User: The target is an Enterobacteriaceae tail fiber assembly protein.

Target sequence: MSLSIESFSNIKNPKFADDSGYQIDITVDIESIGTNIPFTASFGDSESYGHQLYEAALNGEYGEVAPYIVGADTVEQVEYNARSVRNSFIANTDAMTIPDYTINDEYLTDEQRQELLDTRLAFKKWPETENWPNVPLPEVPDWIINELVKKGLSVPQWTYNG

Starting minibinder: STVIVDKNNIAEDLMEAMTRFAQEALVELSKDPNVTVSIQSVHINHLEEVPTDDPDVKAFKIRLILRYFERDKKGNYLETIPVYEDIELIARPL

Modelled complex:
């Protein structure tokens, strides 16, 4: 059965999704699902409730619609992206932890092996850092960066709004 | 795909699934070492009730909008308008 506008309540936090103005993001309670659901109401929505939510939001019924700001991520999304950077580094360096791993046909030195393990540990503990995720990544030795580049793997980079 | 949700925690289980789908999409999108992908948001854009093989149980057909940015190695946004991707799922209560 198609939903209707009556299925939506407690609409709040309207924000333009981009600079076109044709999509407005809201937080809403949806009957039979629950509360605080992120929903996008669109100008061209084929569903009557979607169009009605868009028009009501645009007309200010849920408060002033916040402007679109490029790069303004939610706290949750910034944390997702930060964890993804950490997880990619761990995954991309897993092979280097194998004892017979070689670079230019030579095993890692004891110093390189310790640096690798220390760096991986620092990345694993990075989310425990004070003020995380708005902090820089742990430092990565140049030889690890060079190996990632050589293998075509992503180099860990993190930009944050302080 | 179909996501099983606890009938007593539909919203919470659905939002966890949305999070997981965003993380999976991030992995697929992050294959160019010169580009960093940043997930901006995941929102429901379409929702309808659909029948199941149990006449007393209704599932939800859901379309999600995933929005993301691409950034260069210095963190500069490559575009000022997010890229939009659709993800479709069915959420079935326990």
């Amino acid at each position: 059965m198609s939903l209707s506008i009556e299925s939506f309540s407690n609409i709040k936090n309207p924000k333009f999704a981009d600079d076109s103005g044709y999509q407005i993001d809201i937080t809403v309670d949806i009957e039979s699902i629950g509360t605080n659901i992120p929903f996008t109401a669109s100008f061209g929505d084929s569903e009557s409730y979607g169009h009605q939510l868009y028009e009501a939001a645009l007309n200010g019924e849920y408060g002033e619609v916040a402007p679109y700001i490029v790069g303004a991520d939610t706290v949750e999304q910034v944390e997702y992206n930060a964890r993804s950077v950490r997880n990619s580094f761990i995954a991309n360096t897993d092979a280097m932890t194998i004892p017979d791993y070689t670079i230019n046909d030579e095993y890692l030195t004891d110093e390189q092996r310790q640096e690798l393990l220390d760096t991986r540990l620092a990345f694993k503990k990075w989310p425990e850092t004070e003020n995380w995720p708005n902090v820089p990544l742990p430092e990565v030795p140049d030889w690890i960066i060079n190996e990632l580049v050589k293998k075509g793997l992503s180099v860990p980079q993190w930009t944050y709004n302080g | 795909s179909t996501v099983i949700v606890d009938k007593n925690n539909i919203a919470e289980d659905l939002m966890e699934a949305m999070t997981r789908f965003a993380q999976e999409a991030l992995v697929e999108l992050s294959k160019d070492p010169n580009v960093t992908v940043s997930i901006q948001s995941v929102h429901i854009n379409h929702l309808e009730e659909v029948p199941t093989d149990d006449p007393d149980v209704k599932a939800f057909k859901i379309r999600l909008i995933l929005r993301y940015f691409e950034r260069d190695k210095k963190g500069n946004y490559l575009e000022t308008i997010p890229v939009y991707e659709d993800i479709e799922l069915i959420a079935r209560p326990l």

Model: All structures and binding effects here are computed and would need checking by experiment.

User: Binder Ala11 touches target Ile33 and Gly34, with a backbone hydrogen bond to Ile33. Is binding preserved, improved or reduced following Ala11Tyr?

Model: Greatly reduced, in the prediction. Tyrosine reaches target Ile33, Ile37 and Pro38 but loses the hydrogen bond. Its bulk probably holds the backbones apart.

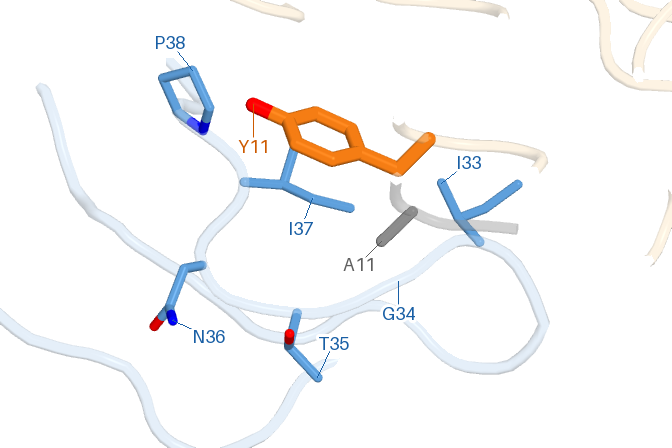
Ala11Tyr beside target Ile33, Ile37 and Pro38, with the old side chain gray, the new orange and the target blue. Here and below, any dashes link polar atoms that lie close in one sampled model; the discussion ignores those that don't recur across predictions.

User: Gln40 grazes target Tyr68, Ala72, Asp73 and Gln77; Ile65 grazes target Gln23 and Thr40. How would affinity compare with Gln40Asn/Ile65Ser?

Model: Predicted affinity is lower. Asn40's backbone bonds to target Gln77, but Ser65 makes no lasting contact and binder Asn45 loses its hydrogen bonds. Either edit could be responsible.

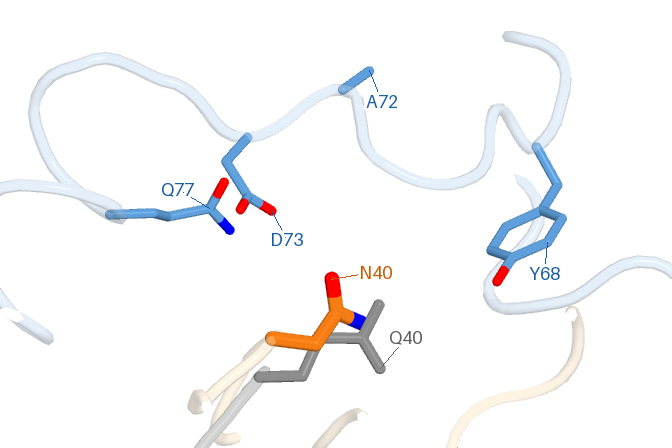
Gln40Asn near target Tyr68, Asp73 and Gln77.

User: Leu26 meets target Ser84; Leu47 nestles against target Leu3, Ile30 and Ile33. Would Leu26Phe/Leu47Tyr tighten or loosen the grip?

Model: Loosen it, as modelled. Phe26 adds target Val85 and Ser88, and Tyr47 adds a hydrogen bond to target Glu31's backbone. Despite these gains, one or both rings may fit poorly.

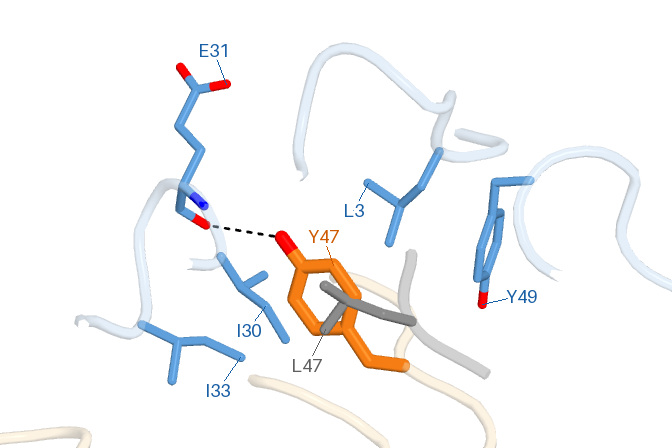
Leu47Tyr among target Leu3, Ile30, Glu31 and Ile33.

User: Phe60 rests on target Ser32 and Ile33. Arg67 hydrogen-bonds to target Gln23 and Thr40 and forms a salt bridge with Asp25. What does Phe60Ser/Arg67Lys do to affinity?

Model: Predicted affinity falls sharply. Neither replacement holds a contact, and the binder sits differently. Losing both the ring and arginine's polar network probably removes too much support.

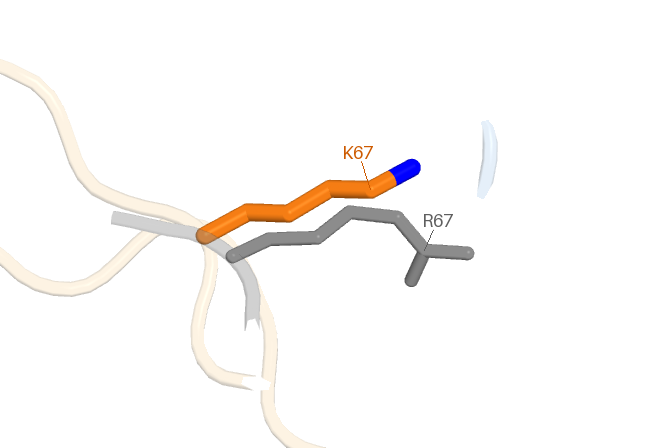
Arg67Lys, with the old binder laid onto the new pose and no target residue close enough to draw.

User: Thr2 has no stable target contact. Does Thr2Ile help or harm binding?

Model: It is predicted to help, and this becomes the incumbent. Ile2 has no stable contact either, though binder His46 gains a hydrogen bond to target Asp45. Any effect is probably indirect, perhaps through steadying the first strand.

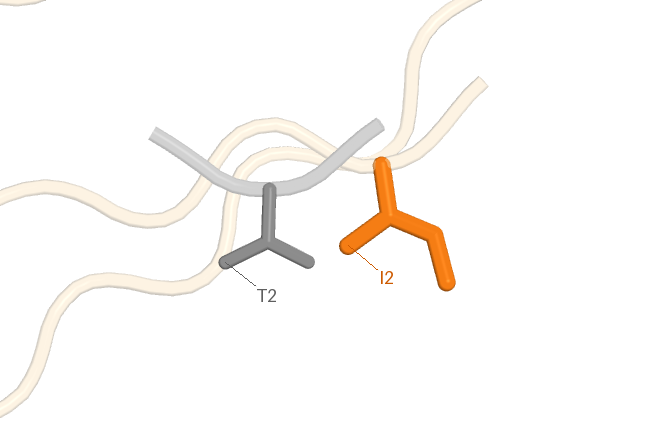
Thr2Ile, with no target residue close enough to draw.

User: Glu48 lies near target Glu47; Phe69 touches target Gly71 and Asp73. How does binding respond to Glu48Arg/Phe69Ile?

Model: It improves in the prediction, so both edits join Thr2Ile in the incumbent. Arg48 lies against target Glu47, and Ile69 keeps Gly71. Relieving repulsion between two acids is a plausible reason, although neither edit is tested alone.

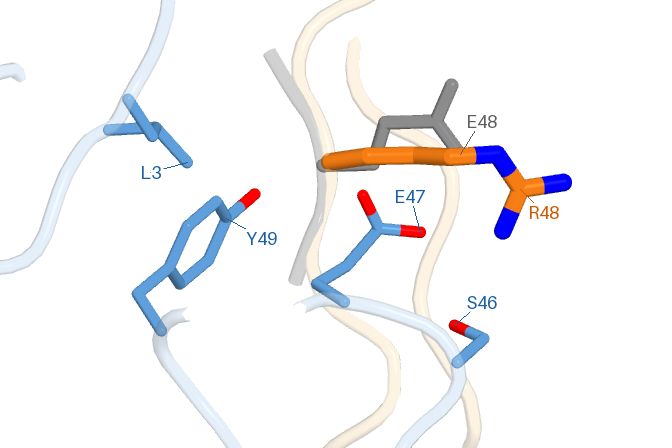
Glu48Arg near target Ser46, Glu47 and Tyr49.

User: Ser38 brushes target Asn81, and Ile39's backbone hydrogen-bonds to it. Imagine the incumbent with Ser38Asp/Ile39Val. How would affinity compare?

Model: Computed affinity is comparable, so the incumbent stays. Both positions lose contact, suggesting that the link to target Asn81 is dispensable.

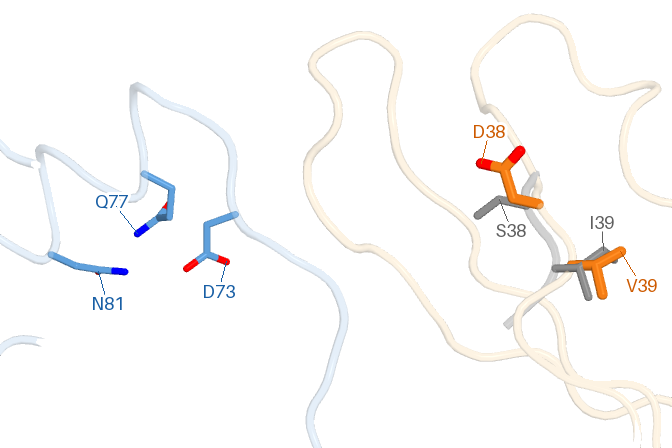
Ser38Asp/Ile39Val near target Asp73, Gln77 and Asn81.

User: Glu49 skims target Met1, Ser2 and Leu3. Would Glu49Leu tighten or loosen the grip?

Model: Neither, the prediction suggests, and it is not kept. Leucine settles against target Met1, but a contact at a chain end may be too exposed to matter.

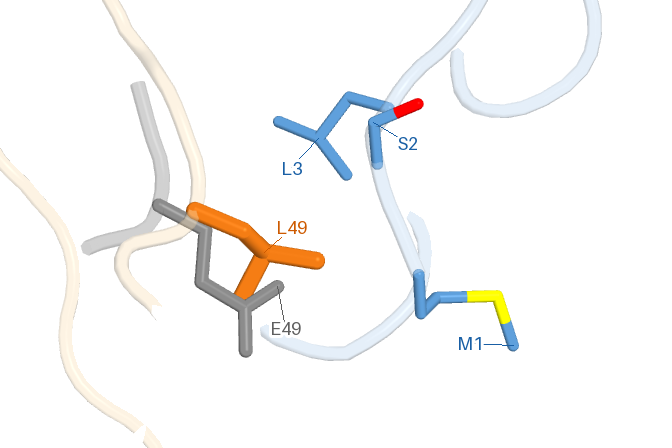
Glu49Leu beside target Met1, Ser2 and Leu3.

User: Ile39 bonds to target Asn81; Phe60 now touches target Leu3 and Ile33. Describe the affinity change from Ile39His/Phe60Thr.

Model: Predicted affinity drops steeply. Both positions lose contact and the binder shifts. Since the Asn81 bond seemed dispensable earlier, I suspect the missing ring, though histidine could contribute.

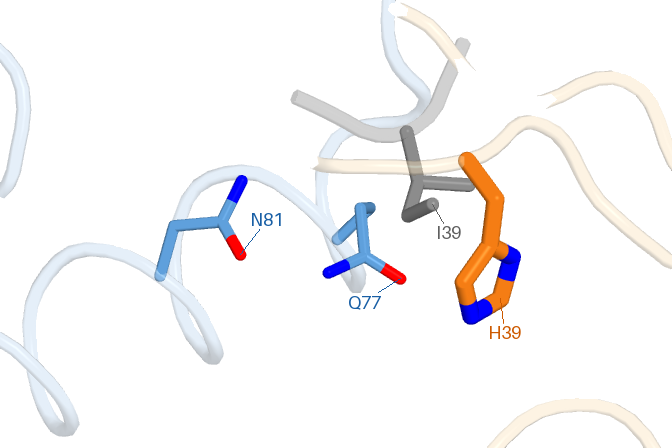
Ile39His near target Gln77 and Asn81.

User: Arg71 hydrogen-bonds to the backbone of target Gly71. Does Arg71Thr help or harm?

Model: Neither, really, in the prediction, and the incumbent stands. Threonine loses the bond, which may be worth little where water can replace it.

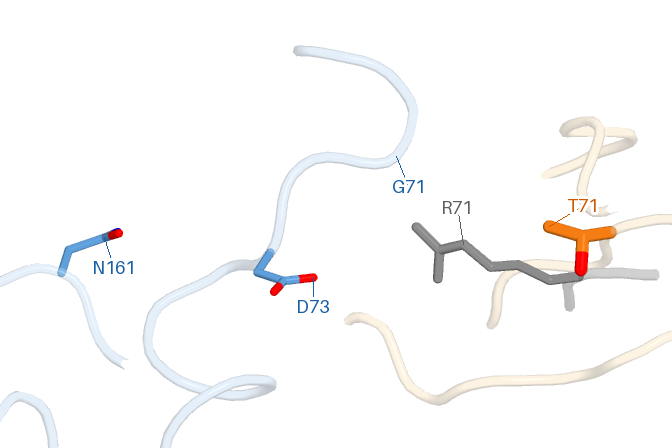
Arg71Thr near target Gly71, Asp73 and Asn161.

User: His43 contacts target Asp25, Pro38 and Phe39; Leu47 contacts target Leu3, Ile30 and Ile33. Is binding preserved, improved or reduced following His43Tyr/Leu47Tyr?

Model: Predicted binding is much reduced. Tyr43 keeps the same partners, while Tyr47 trades target Leu3 for Phe8. Both losing designs with Tyr47 suggest a poor fit there, but neither isolates it.

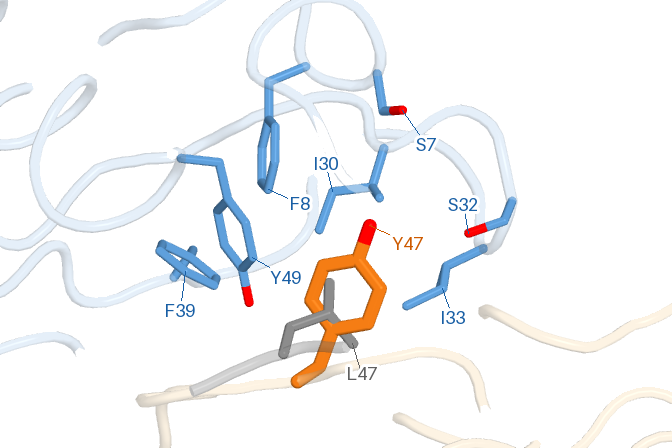
Leu47Tyr among target Phe8, Ile30, Ile33 and Tyr49.

User: Ser41 lightly touches target Asp25 and Gln77. How would a Ser41Thr version compare?

Model: Its predicted affinity is roughly unchanged, so it is not adopted. Threonine only grazes target Asp25, and the extra methyl apparently finds little to do.

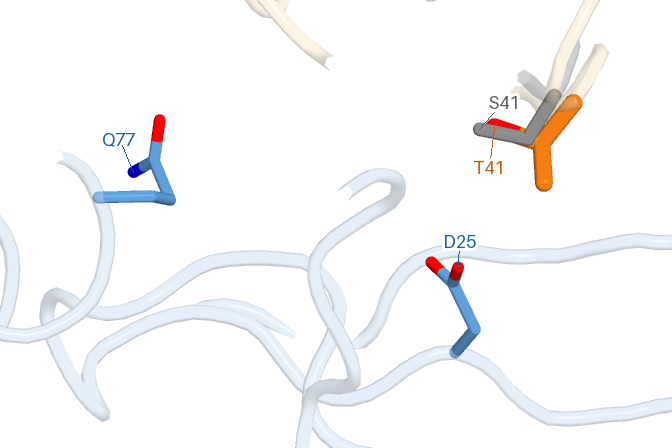
Ser41Thr near target Asp25 and Gln77.

User: Gln40 brushes target Ala17, Tyr68 and Gln77; Arg48 leans on target Glu47. Would Gln40Glu/Arg48Ser tighten or loosen the grip?

Model: The modelled grip loosens. Glu40 remains marginal, and Ser48 only skims target Leu3, Glu47 and Tyr49. Adding an acid and removing a base may both be unwelcome on this acidic surface.

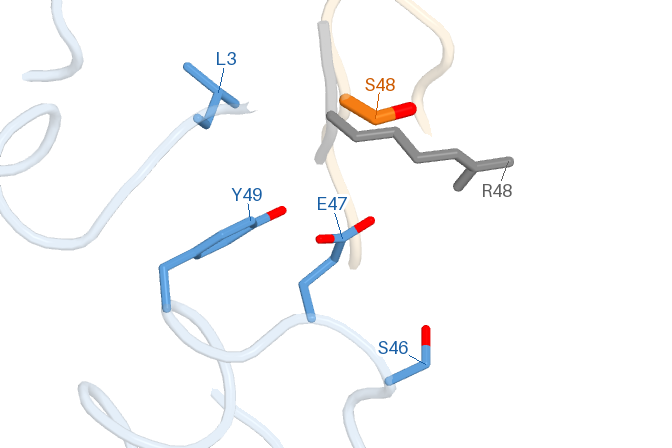
Arg48Ser near target Leu3, Glu47 and Tyr49.

User: Leu47 sits against target Leu3, Ile30 and Ile33, its backbone bonded to target Tyr49. What does Leu47Phe do to affinity?

Model: Predicted affinity falls a long way. The same contacts remain, so they don't explain it. Together with the tyrosine results, this suggests the hydrophobic pocket suits a branched side chain better than a flat ring.

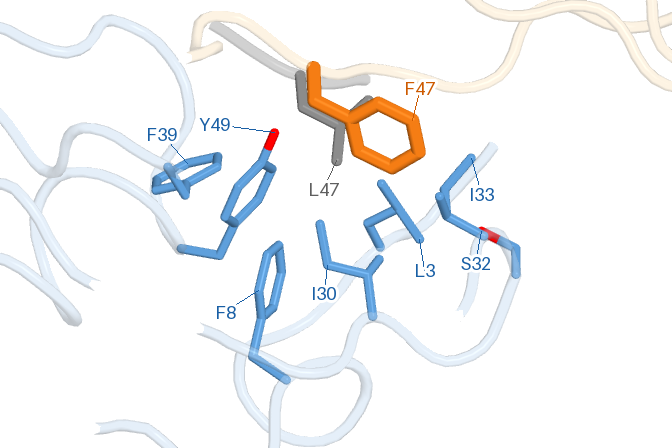
Leu47Phe among target Leu3, Ile30, Ile33 and Tyr49.

User: Ala11 bonds to target Ile33 and touches Gly34. His46 touches target Asp45 and Ser46, its backbone bonded to Asp45. Does Ala11Leu/His46Phe help or harm?

Model: It is predicted to harm binding badly. Leu11 touches target Gly34 and Ile37, Phe46 moves to target Glu47, and both backbone bonds disappear. Leucine may crowd position 11, much as tyrosine seemed to.

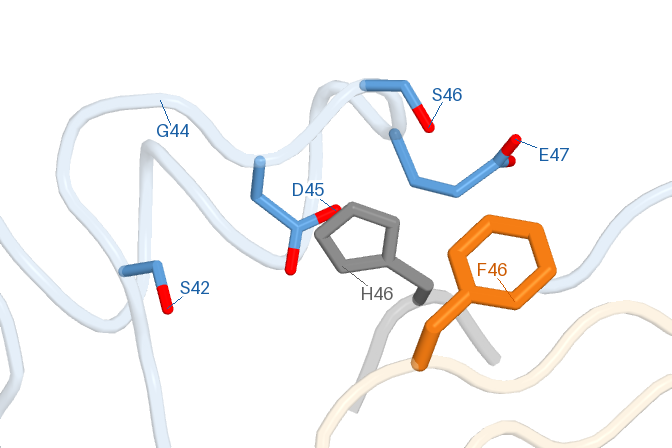
His46Phe near target Asp45, Ser46 and Glu47.

User: His46 holds target Asp45 and Ser46, while Glu49 skims target Met1, Ser2 and Leu3. How does binding respond to His46Phe/Glu49Gln?

Model: Predicted binding is reduced. Gln49 touches target Leu3 and hydrogen-bonds to Ser32, but Phe46 again leaves target Asp45 for Glu47. As position 49 tolerated leucine, the likelier cause is a nonpolar ring against an acidic loop.

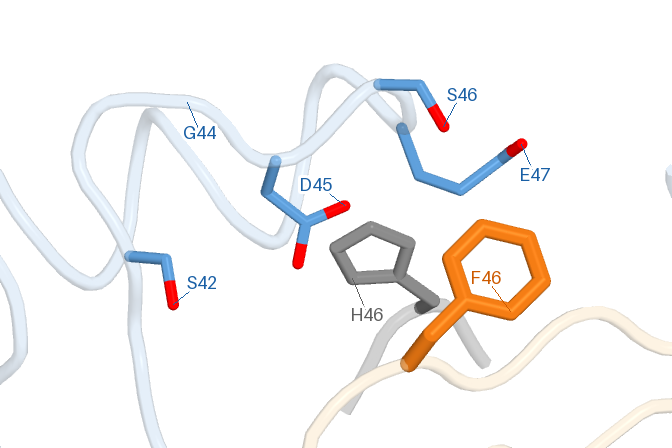
His46Phe beside target Ser42, Asp45 and Glu47.

User: Ala22 grazes target Tyr80; Phe60 covers target Leu3 and Ile33. How would affinity compare with Ala22Asn/Phe60His?

Model: Computed affinity is far lower. Asn22 has no lasting contact. His60 keeps target Ile33 and hydrogen-bonds to Ser32 but loses Leu3. A polar ring probably covers this greasy patch poorly, though Asn22 may share the blame.

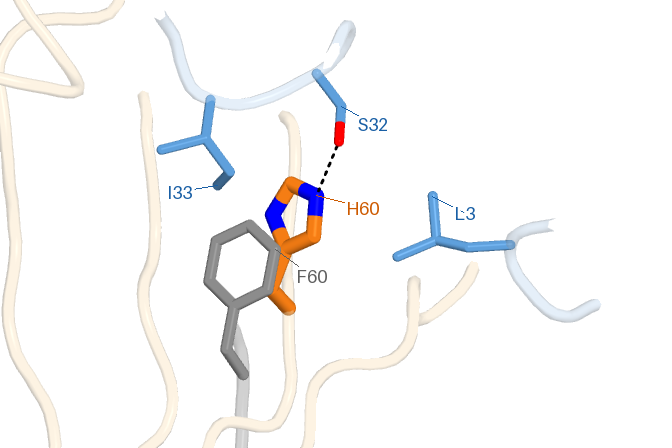
Phe60His near target Leu3, Ser32 and Ile33.

User: Lys58 brushes target Ser32. Would Lys58Tyr tighten or loosen the grip?

Model: Neither, as modelled, so the incumbent remains. Tyrosine makes no stable contact, suggesting this position is peripheral.

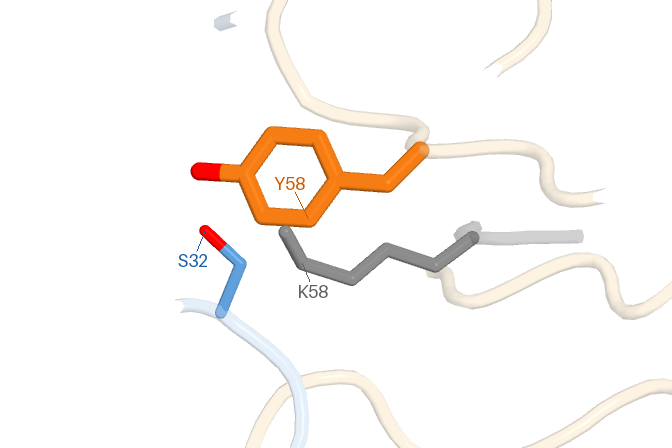
Lys58Tyr near target Ser32.

User: Which design comes out best, and what does this target want?

Model: The best carries Thr2Ile/Glu48Arg/Phe69Ile. It is predicted to bind far better than the start, with a confidently modelled interface.

Final sequence: SIVIVDKNNIAEDLMEAMTRFAQEALVELSKDPNVTVSIQSVHINHLREVPTDDPDVKAFKIRLILRYIERDKKGNYLETIPVYEDIELIARPL

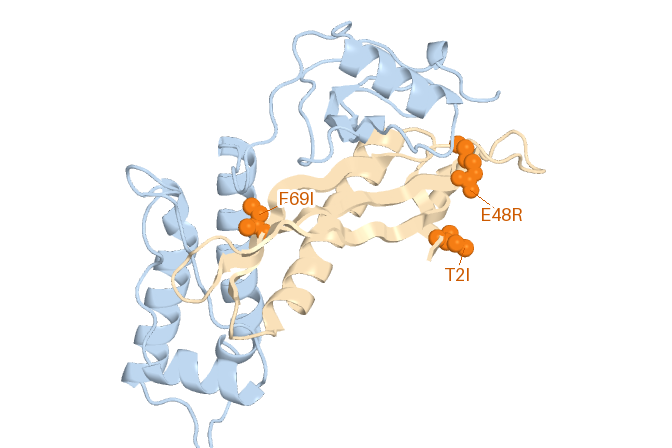
The final complex, with the target pale blue, the binder pale orange and the changed side chains as orange spheres.

The predictions favor a binder strand paired with the target's, with Ile44 bonding to the backbone of target Pro38 and Thr40, flanked by His43 and Asn45. They favor small Ala11 beside target Ile33, branched Leu47 against target Leu3, Ile30 and Ile33, and hydrophobic Phe60 on the same patch. Near the target's acids, they prefer polar His46 at Asp45, positive Arg48 at Glu47 and Arg67 at Asp18, although these and Phe60 are changed only alongside other edits. Ile2 appears to help indirectly, while binder positions 41, 49, 58 and 71 tolerate the swaps tried.

The clearest things to avoid are bulk at binder position 11 and rings at 47, followed by small or polar residues at 60, phenylalanine at 46 and an acid at 48.